Mutating a nanobody against a Bacillales cupin type-2 domain-containing protein

The target, a cupin type-2 domain-containing protein from Bacillales (possibly one domain of it): MRSVHLNWFTTDEQFKFFIQYGRHEEDMYVHRHADFSELVIVLHGNATHIVNTEESFIKKGDVFVINGTTSHGYKDPHEFRICNIMYKPEMLESAGPEFKRSNGY

The starting nanobody, numbered sequentially: EVQLVESGGGLVQPGGSLRLSCTASGMITEFSLMGWYRQAPGNQRELAATISAGGVSIYADSVKGRFTISRDKNTVYLQMNSLKPEDTAVYYCHLINIYEDETTEQYWGQGTQVTVSS

Computed backbone of the complex, before any changes:
């Protein structure tokens, strides 16, 4: 399984969001984030989201969080475009019900 | 153009609570994030908490369990409980408008002082 590192995208280790747009015309293999988490916003299109081994349909308007211990990938993308907001896991999220309408893990 | 209007700062004893609010006037996208950064003297501005239009939130480790962010469309709230002297800072409302055409706009409030002192 591939591991993706934040320093492939930025060397700034100060606390900040790093914003990256993505377009996926082909499947993205299941991977994990070695040292960062991301909040993903689906801007356009749809795909099947694979989180660990579970599949779900995601579409424009969906927002979810992938922490550094969770593996995920995309398959069957259809004009699939996203905004990735990447941050260090030590600033990771949540102590509450912030996932009521989201597919965050 | 978007303007952010903050309120709710002040002086409080350790262990106390404050509730910040911020209202955006102007266009807010369905992909927006609203939240709060803070800056103590001599430090860089750092995220405290942020929340998406759909309710997905992120907290700094230093505030987890003590701060709660919530949002009602163009207004964001930060409930700050169990305040510590280390929370003393200027708190800035922050808006990121994210557009389907992959453009981004960021807006900042004027800042509201939070002082936690015995």
């Amino acid at each position: 399984m591939r591991s993706v590192h934040l320093n492939w995208f930025t060397t700034d280790e100060q606390f900040k969001f790093f914003i990256q747009y993505g377009r996926h015309e082909e499947d993205m293999y299941v991977h994990r984030h070695a040292d960062f988490s991301e909040l993903v916003i689906v801007l356009h299109g749809n795909a099947t989201h694979i989180v660990n081994t579970e599949e779900s349909f995601i579409k424009k308007g969906d927002v979810f969080v992938i922490n550094g211990t969770t593996s995920h990938g995309y398959k069957d993308p259809h004009e699939f475009r996203i905004c990735n907001i990447m941050y260090k896991p030590e600033m990771l999220e949540s102590a509450g019900p912030e996932f009521k309408r989201s597919n965050g893990y | 153009e978007v303007q952010l209007v903050e309120s709710g700062g002040g002086l409080v004893q350790p262990g106390g609570s404050l509730r910040l609010s911020c209202t955006a006037s102007g266009m807010i996208t369905e992909f927006s994030l609203m939240g709060w950064y803070r800056q103590a003297p001599g430090n860089q501005r750092e995220l405290a908490a942020t929340i998406s239009a759909g309710g997905v939130s992120i907290y700094a480790d230093s505030v987890k369990g003590r701060f709660t962010i919530s949002r009602d469309k163009n207004t964001v709230y930060l409930q700050m409980n169990s305040l510590k002297p280390e929370d003393t800072a200027v708190y800035y409302c922050h808006l990121i408008n994210i557009y389907e055409d992959e453009t981004t706009e960021q807006y900042w409030g004027q800042g509201t002082q939070v002082t936690v002192s015995s």

All structures and outcomes here are computed predictions, and none has been checked by experiment.

Can F31I+S52D+E100Q be regarded as beneficial for engaging the target? No, the step is predicted to be highly detrimental. In the starting design, which stays the incumbent, Phe31 lies against target Ile41, Leu43 and Lys60, Ser52 meets target Val63, and Glu100 forms a salt bridge with that same lysine. The variant cannot be placed reliably, but losing both an aromatic ring and a charge pair is a plausible cost.

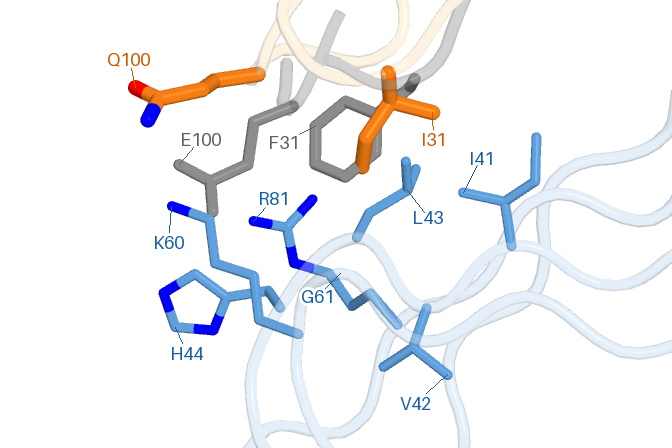
F31I+E100Q overlaid on the earlier pose near target Ile41, Leu43 and Lys60, with old side chains gray, new ones orange and target residues blue. Only one of the repeated predictions is pictured each time, with dashes for its possible hydrogen bonds; the discussion ignores those that don't recur across predictions.

Does V56Q+I58N+T104M reduce the binder's affinity? Yes, predicted affinity falls sharply. The incumbent's Val56 rests on target Val63 and its Ile58 on target Leu39 and Tyr87, surfaces that probably suit polar amides poorly. Methionine also lacks the hydroxyl with which binder Thr104 hydrogen-bonds to target Tyr21.

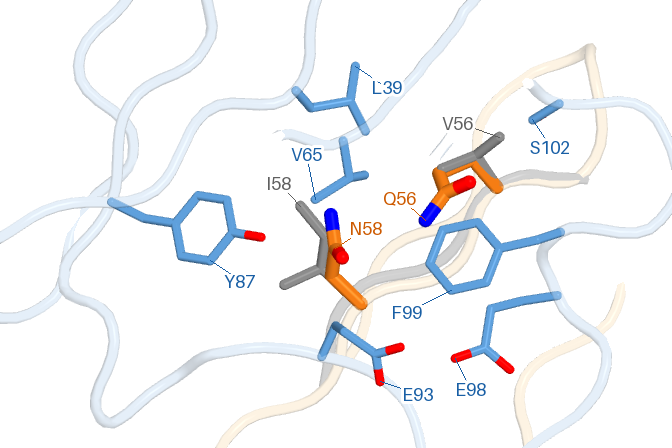
V56Q+I58N overlaid near target Leu39, Val65 and Tyr87.

Does E30D+L33W+S52D leave binding unchanged? No, modelled binding goes far down. Binder Glu30 only grazes target Lys60, whereas Leu33 and Ser52 sit against target Ile85 and Val63. Tryptophan may crowd the isoleucine, and aspartate may bury a charge beside the valine.

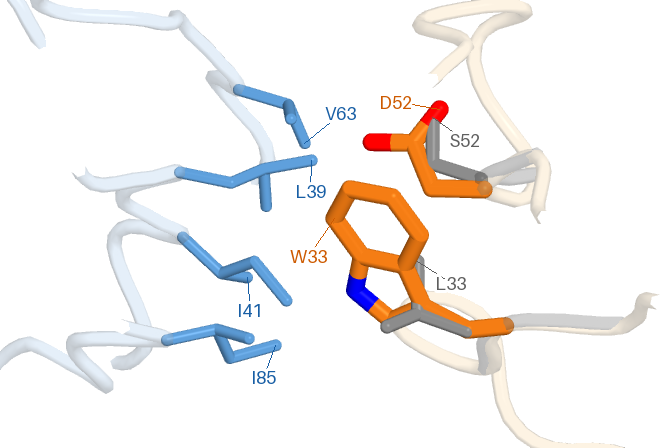
L33W+S52D overlaid near target Val63 and Ile85.

Is L33P+S57F+I98W beneficial for engagement? No, it is computed to be very harmful. Binder Ser57 has no lasting partner, but Leu33 and Ile98 cover target Ile85 and Cys83. Proline could distort the backbone and tryptophan could be too large, though no dependable pose confirms either idea.

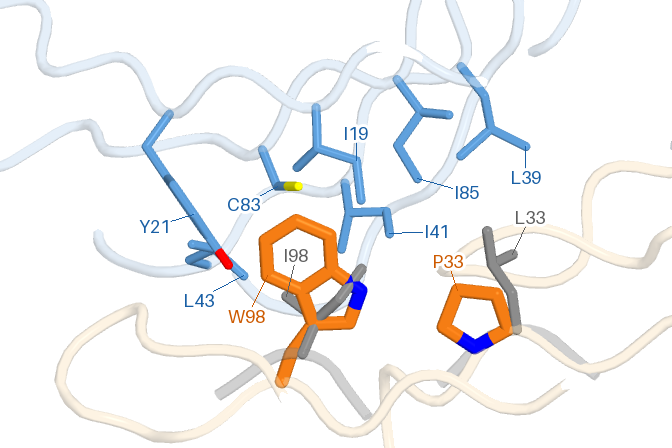
L33P+I98W overlaid near target Ile19, Cys83 and Ile85.

Does S57P+I98V+T104V reduce affinity? Yes, expected affinity drops steeply. Valine shortens the binder side chain that reaches target Cys83. At binder position 104 it keeps threonine's shape but has no hydroxyl to offer target Tyr21, so both packing and hydrogen bonding may suffer.

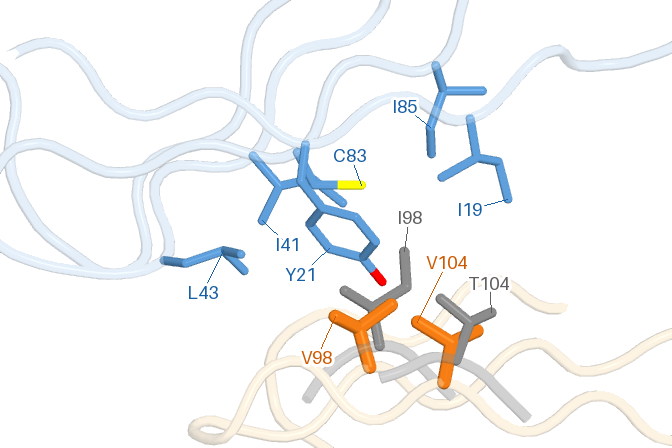
I98V+T104V overlaid near target Tyr21 and Cys83.

Does I98M+Y99W+E102M leave binding as it is? No, predicted binding is much weaker. The incumbent's Glu102 leans on target Tyr21 and forms salt bridges with target Arg23 and Arg81, which neutral methionine cannot reproduce. The other mutations may add to the loss by altering a contact with target Cys83 and a faint one with Leu43.

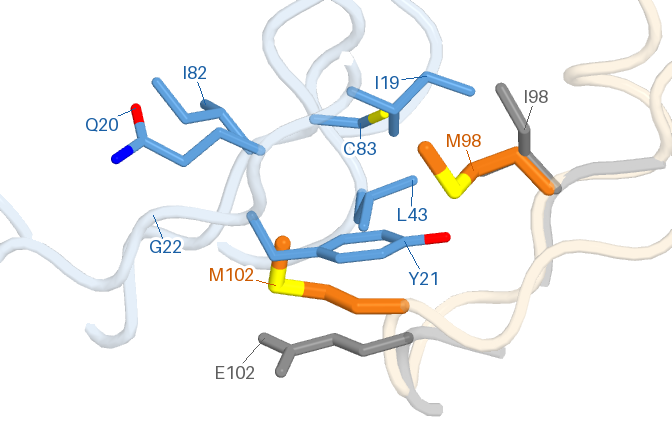
I98M+E102M overlaid near target Tyr21, Leu43 and Cys83.

Can E30P+F31D+E102I be considered beneficial? No, it is strongly detrimental in the prediction. Aspartate puts a charge where binder Phe31 meets the target's hydrophobic Ile41 and Leu43, while isoleucine removes the charge facing target Arg23 and Arg81. Both look like chemical mismatches.

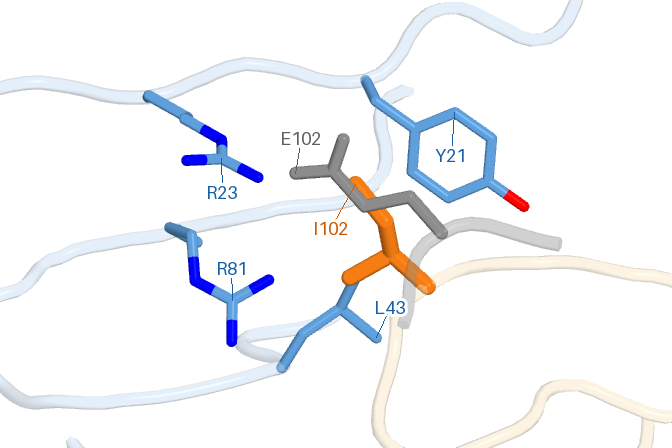
E102I overlaid near target Tyr21, Arg23 and Arg81.

Does F31L+T50S+G55E lower affinity? Yes, computed affinity decreases greatly. Leucine is hydrophobic, but may cover target Ile41 and Leu43 less fully than a ring. Binder Thr50, which touches target Phe17, loses a methyl group, and Gly55, which has no stable contact, gives way to a less flexible residue.

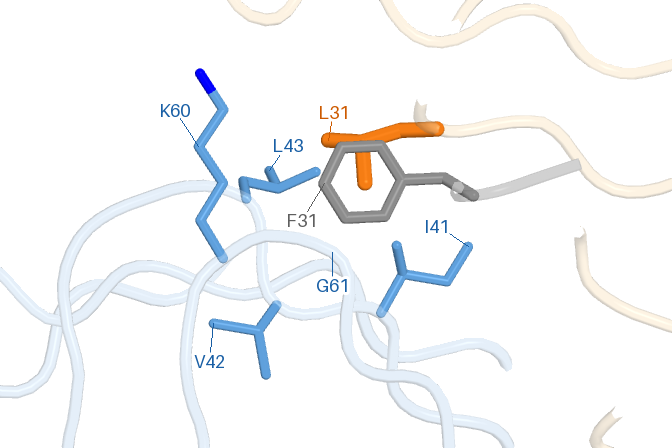
F31L beside target Ile41, Leu43 and Lys60.

Is binding unchanged by E30S+I58V+T104I? No, it is predicted to go down a long way. Valine may fall short of target Leu39 and Tyr87, which binder Ile58 reaches, and an isoleucine side chain cannot keep the hydrogen bond to target Tyr21.

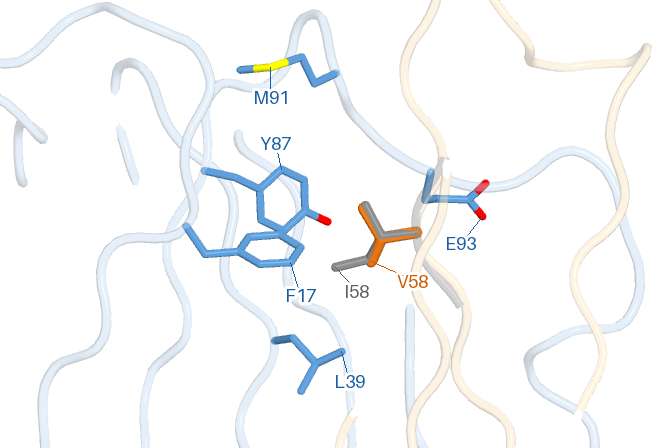
I58V overlaid near target Phe17, Leu39 and Tyr87.

Does L33F+V56G+T104V benefit engagement? No, it is modelled as detrimental, though less severely than the earlier steps. Glycine removes the binder side chain resting on target Val63, phenylalanine adds bulk by target Ile85, and valine again offers target Tyr21 no hydroxyl. The contacts do not explain why this loss is milder.

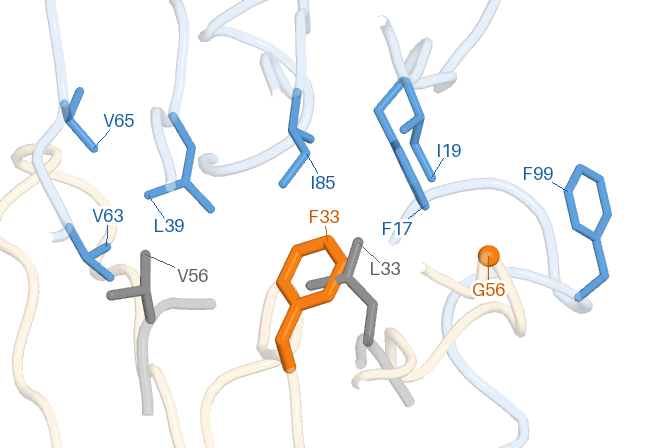
L33F+V56G beside target Leu39, Val63 and Ile85.

Does E30T+F31I+I58K reduce affinity? Yes, predicted affinity is far lower. The binder gives up its ring at position 31 and gains a charge where Ile58 meets target Leu39 and Tyr87. Either could spoil hydrophobic packing, although the variant's placement is uncertain.

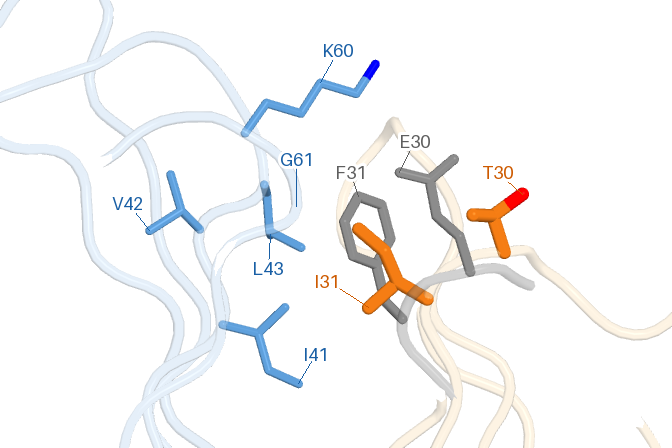
E30T+F31I overlaid near target Ile41, Leu43 and Lys60.

Does A53V+T103S+T104E leave binding unchanged? No, predicted binding goes up, and all three mutations pass into a new incumbent. Binder Glu104 keeps threonine's hydrogen bond to target Tyr21 and adds packing against target Ile19. Binder Ser103 preserves a backbone hydrogen bond to the same tyrosine, and position 53 has no consistent contact before or after. A longer side chain that remains polar at 104 is a plausible explanation, but the step does not isolate it.

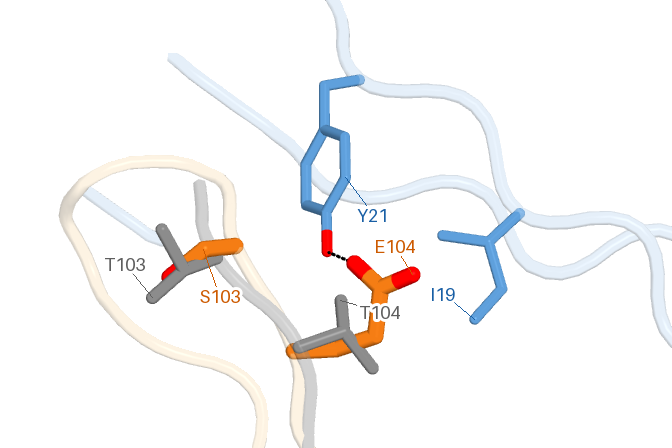
T103S+T104E beside target Ile19 and Tyr21.

Can L33I+G55R+Y99L be regarded as beneficial? No, it is predicted to fall far below the new incumbent. There, binder Gly55 brushes the target loop of Ala95, Gly96 and Pro97, where arginine may not fit. Isoleucine also reshapes the side chain meeting target Ile85, while binder Tyr99 has only a glancing contact with target Leu43 to lose.

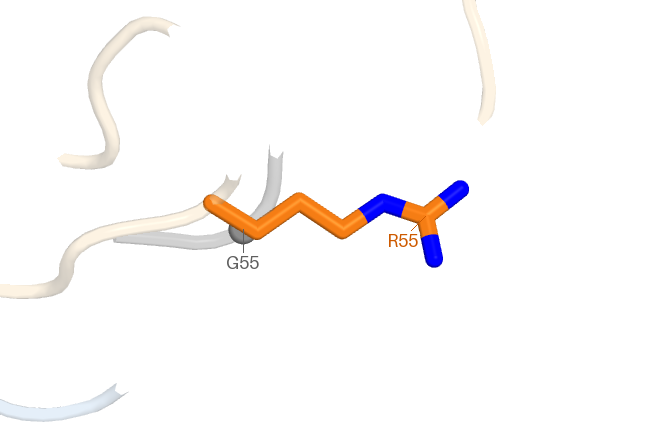
G55R overlaid on the earlier pose, with no target residue near enough to draw.

Does I58L+I98F+Y99L reduce affinity? No, predicted affinity increases, and this variant becomes the incumbent. Where binder Ile98 meets only target Cys83, Phe98 spans target Ile19, Ile41, Cys83 and Ile85, suggesting that the ring fills this hydrophobic patch better. Binder Leu58 retains target Phe17, Leu39 and Tyr87 but lets go of Leu92, and binder Leu99, like the tyrosine before it, just skims target Leu43.

The pose also shifts. Binder Phe31, Tyr37 and Gln44 gain contacts with target Gly61, Glu98 and Ala95 respectively, while binder Leu33 loosens from target Ile85. The gain cannot be assigned to a single mutation.

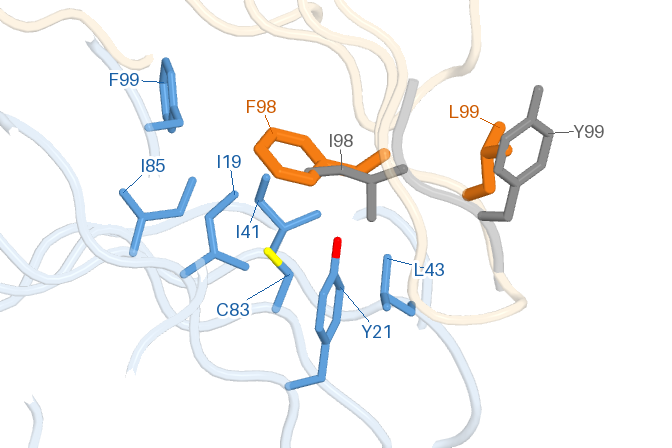
I98F+Y99L beside target Ile19, Ile41, Leu43, Cys83 and Ile85.

Does E30Q+L99I+E100R leave binding steady? No, computed binding drops heavily. The incumbent's Glu100 forms a salt bridge with target Lys60, a hydrogen bond with His44 and a backbone hydrogen bond with Arg81. Arginine reverses its charge and is probably repelled by these basic surroundings. The other two binder positions make only light contact.

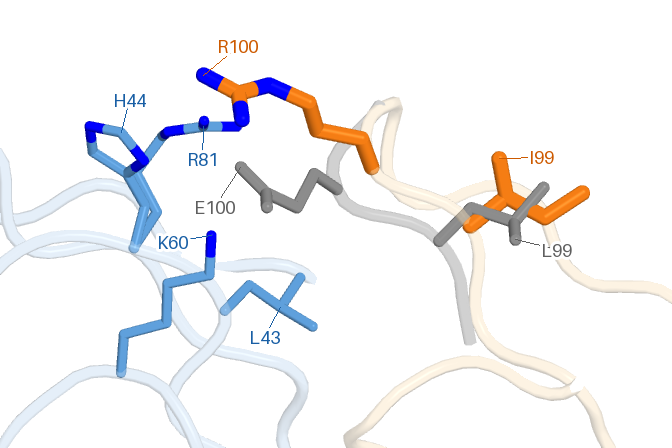
L99I+E100R overlaid near target His44, Lys60 and Arg81.

Is F31L+F98V+S103P beneficial for engagement? No, it is expected to be severely detrimental. Two binder rings that meet target Ile41 and its neighbours become smaller side chains, likely leaving gaps. Proline, rigid and lacking an amide hydrogen, may also disrupt the backbone bond to target Tyr21.

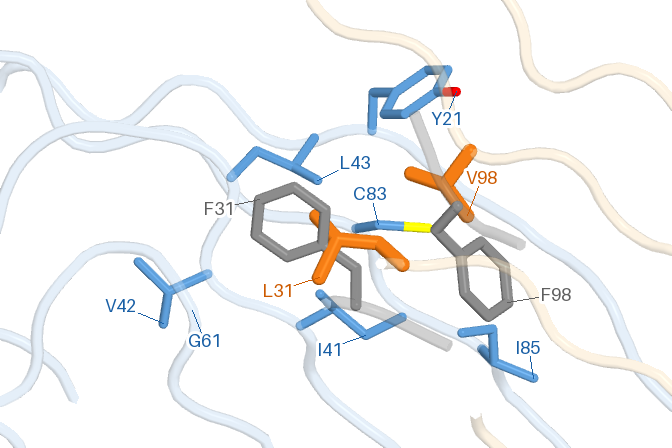
F31L+F98V beside target Ile41, Leu43, Cys83 and Ile85.

Does F98Y+E102S+S103L weaken affinity? Yes, modelled affinity declines by a wide margin. Tyrosine would bring a hydroxyl into the nonpolar patch around binder Phe98, and serine cannot maintain the salt bridges to target Arg23 and Arg81. Binder Ser103 makes a backbone hydrogen bond, so the effect of leucine is harder to read.

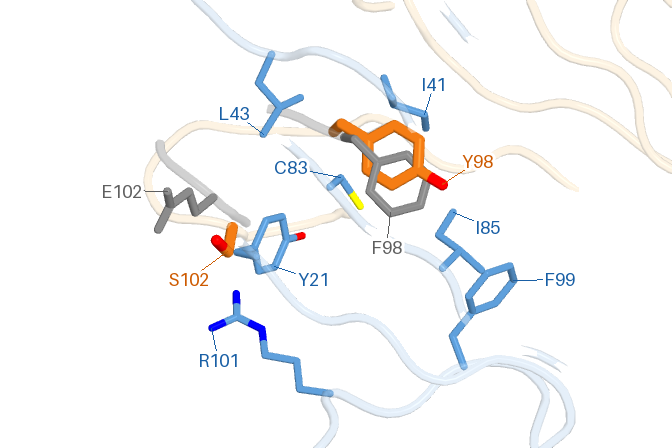
F98Y+E102S overlaid near target Tyr21, Ile41, Cys83 and Arg101.

Does F31L+L33G+Y59R leave binding unchanged? No, predicted binding goes down steeply. Binder Leu33 now only grazes target Leu39 and Ile85, as binder Tyr59 does target Leu92. Losing the well-packed Phe31 ring is one likely cost, though glycine or arginine could also unsettle the nanobody's loops.

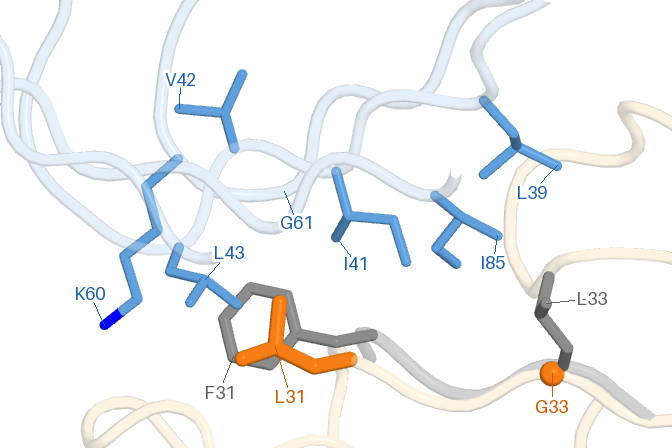
F31L+L33G beside target Leu39, Ile41, Leu43 and Ile85.

The best design overall carries A53V+I58L+I98F+Y99L+T103S+T104E. It is predicted to bind far better than the start, with moderate confidence in its modelled interface.

Its sequence is: EVQLVESGGGLVQPGGSLRLSCTASGMITEFSLMGWYRQAPGNQRELAATISVGGVSLYADSVKGRFTISRDKNTVYLQMNSLKPEDTAVYYCHLINFLEDESEEQYWGQGTQVTVSS

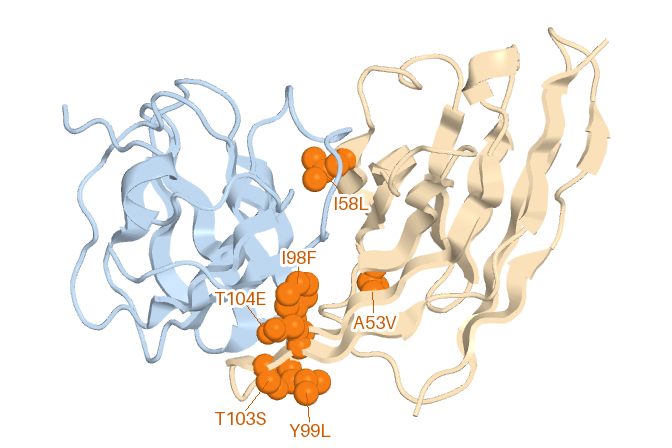
The whole final complex, with the target pale blue, the binder pale orange and side chains that differ from the start as orange spheres.

The predictions favor a binder that covers the target's hydrophobic strands with closely fitting side chains, although mutations always come in groups here, so each preference is an inference. Phenylalanine suits binder position 31, over target Ile41 and Leu43, and position 98, over target Ile19, Ile41, Cys83 and Ile85. Leucine or isoleucine suits position 58, against target Phe17, Leu39 and Tyr87, while the binder's uncharged Ser52 and Val56 cover target Val63. Framework residues add contacts along the target loop from Leu92 to Glu98.

In CDR3, the predictions favor glutamates: at 100 for target His44 and Lys60, at 102 for target Arg23 and Arg81, and at 104 for target Tyr21 and Arg101, alongside a backbone hydrogen bond from 103 to target Tyr21. They disfavor designs that lose the ring at 31, shorten or add polarity to 58 or 98, place tryptophan or methionine at 98, remove the negative charge at 100 or 102, or leave 104 with a purely nonpolar side chain.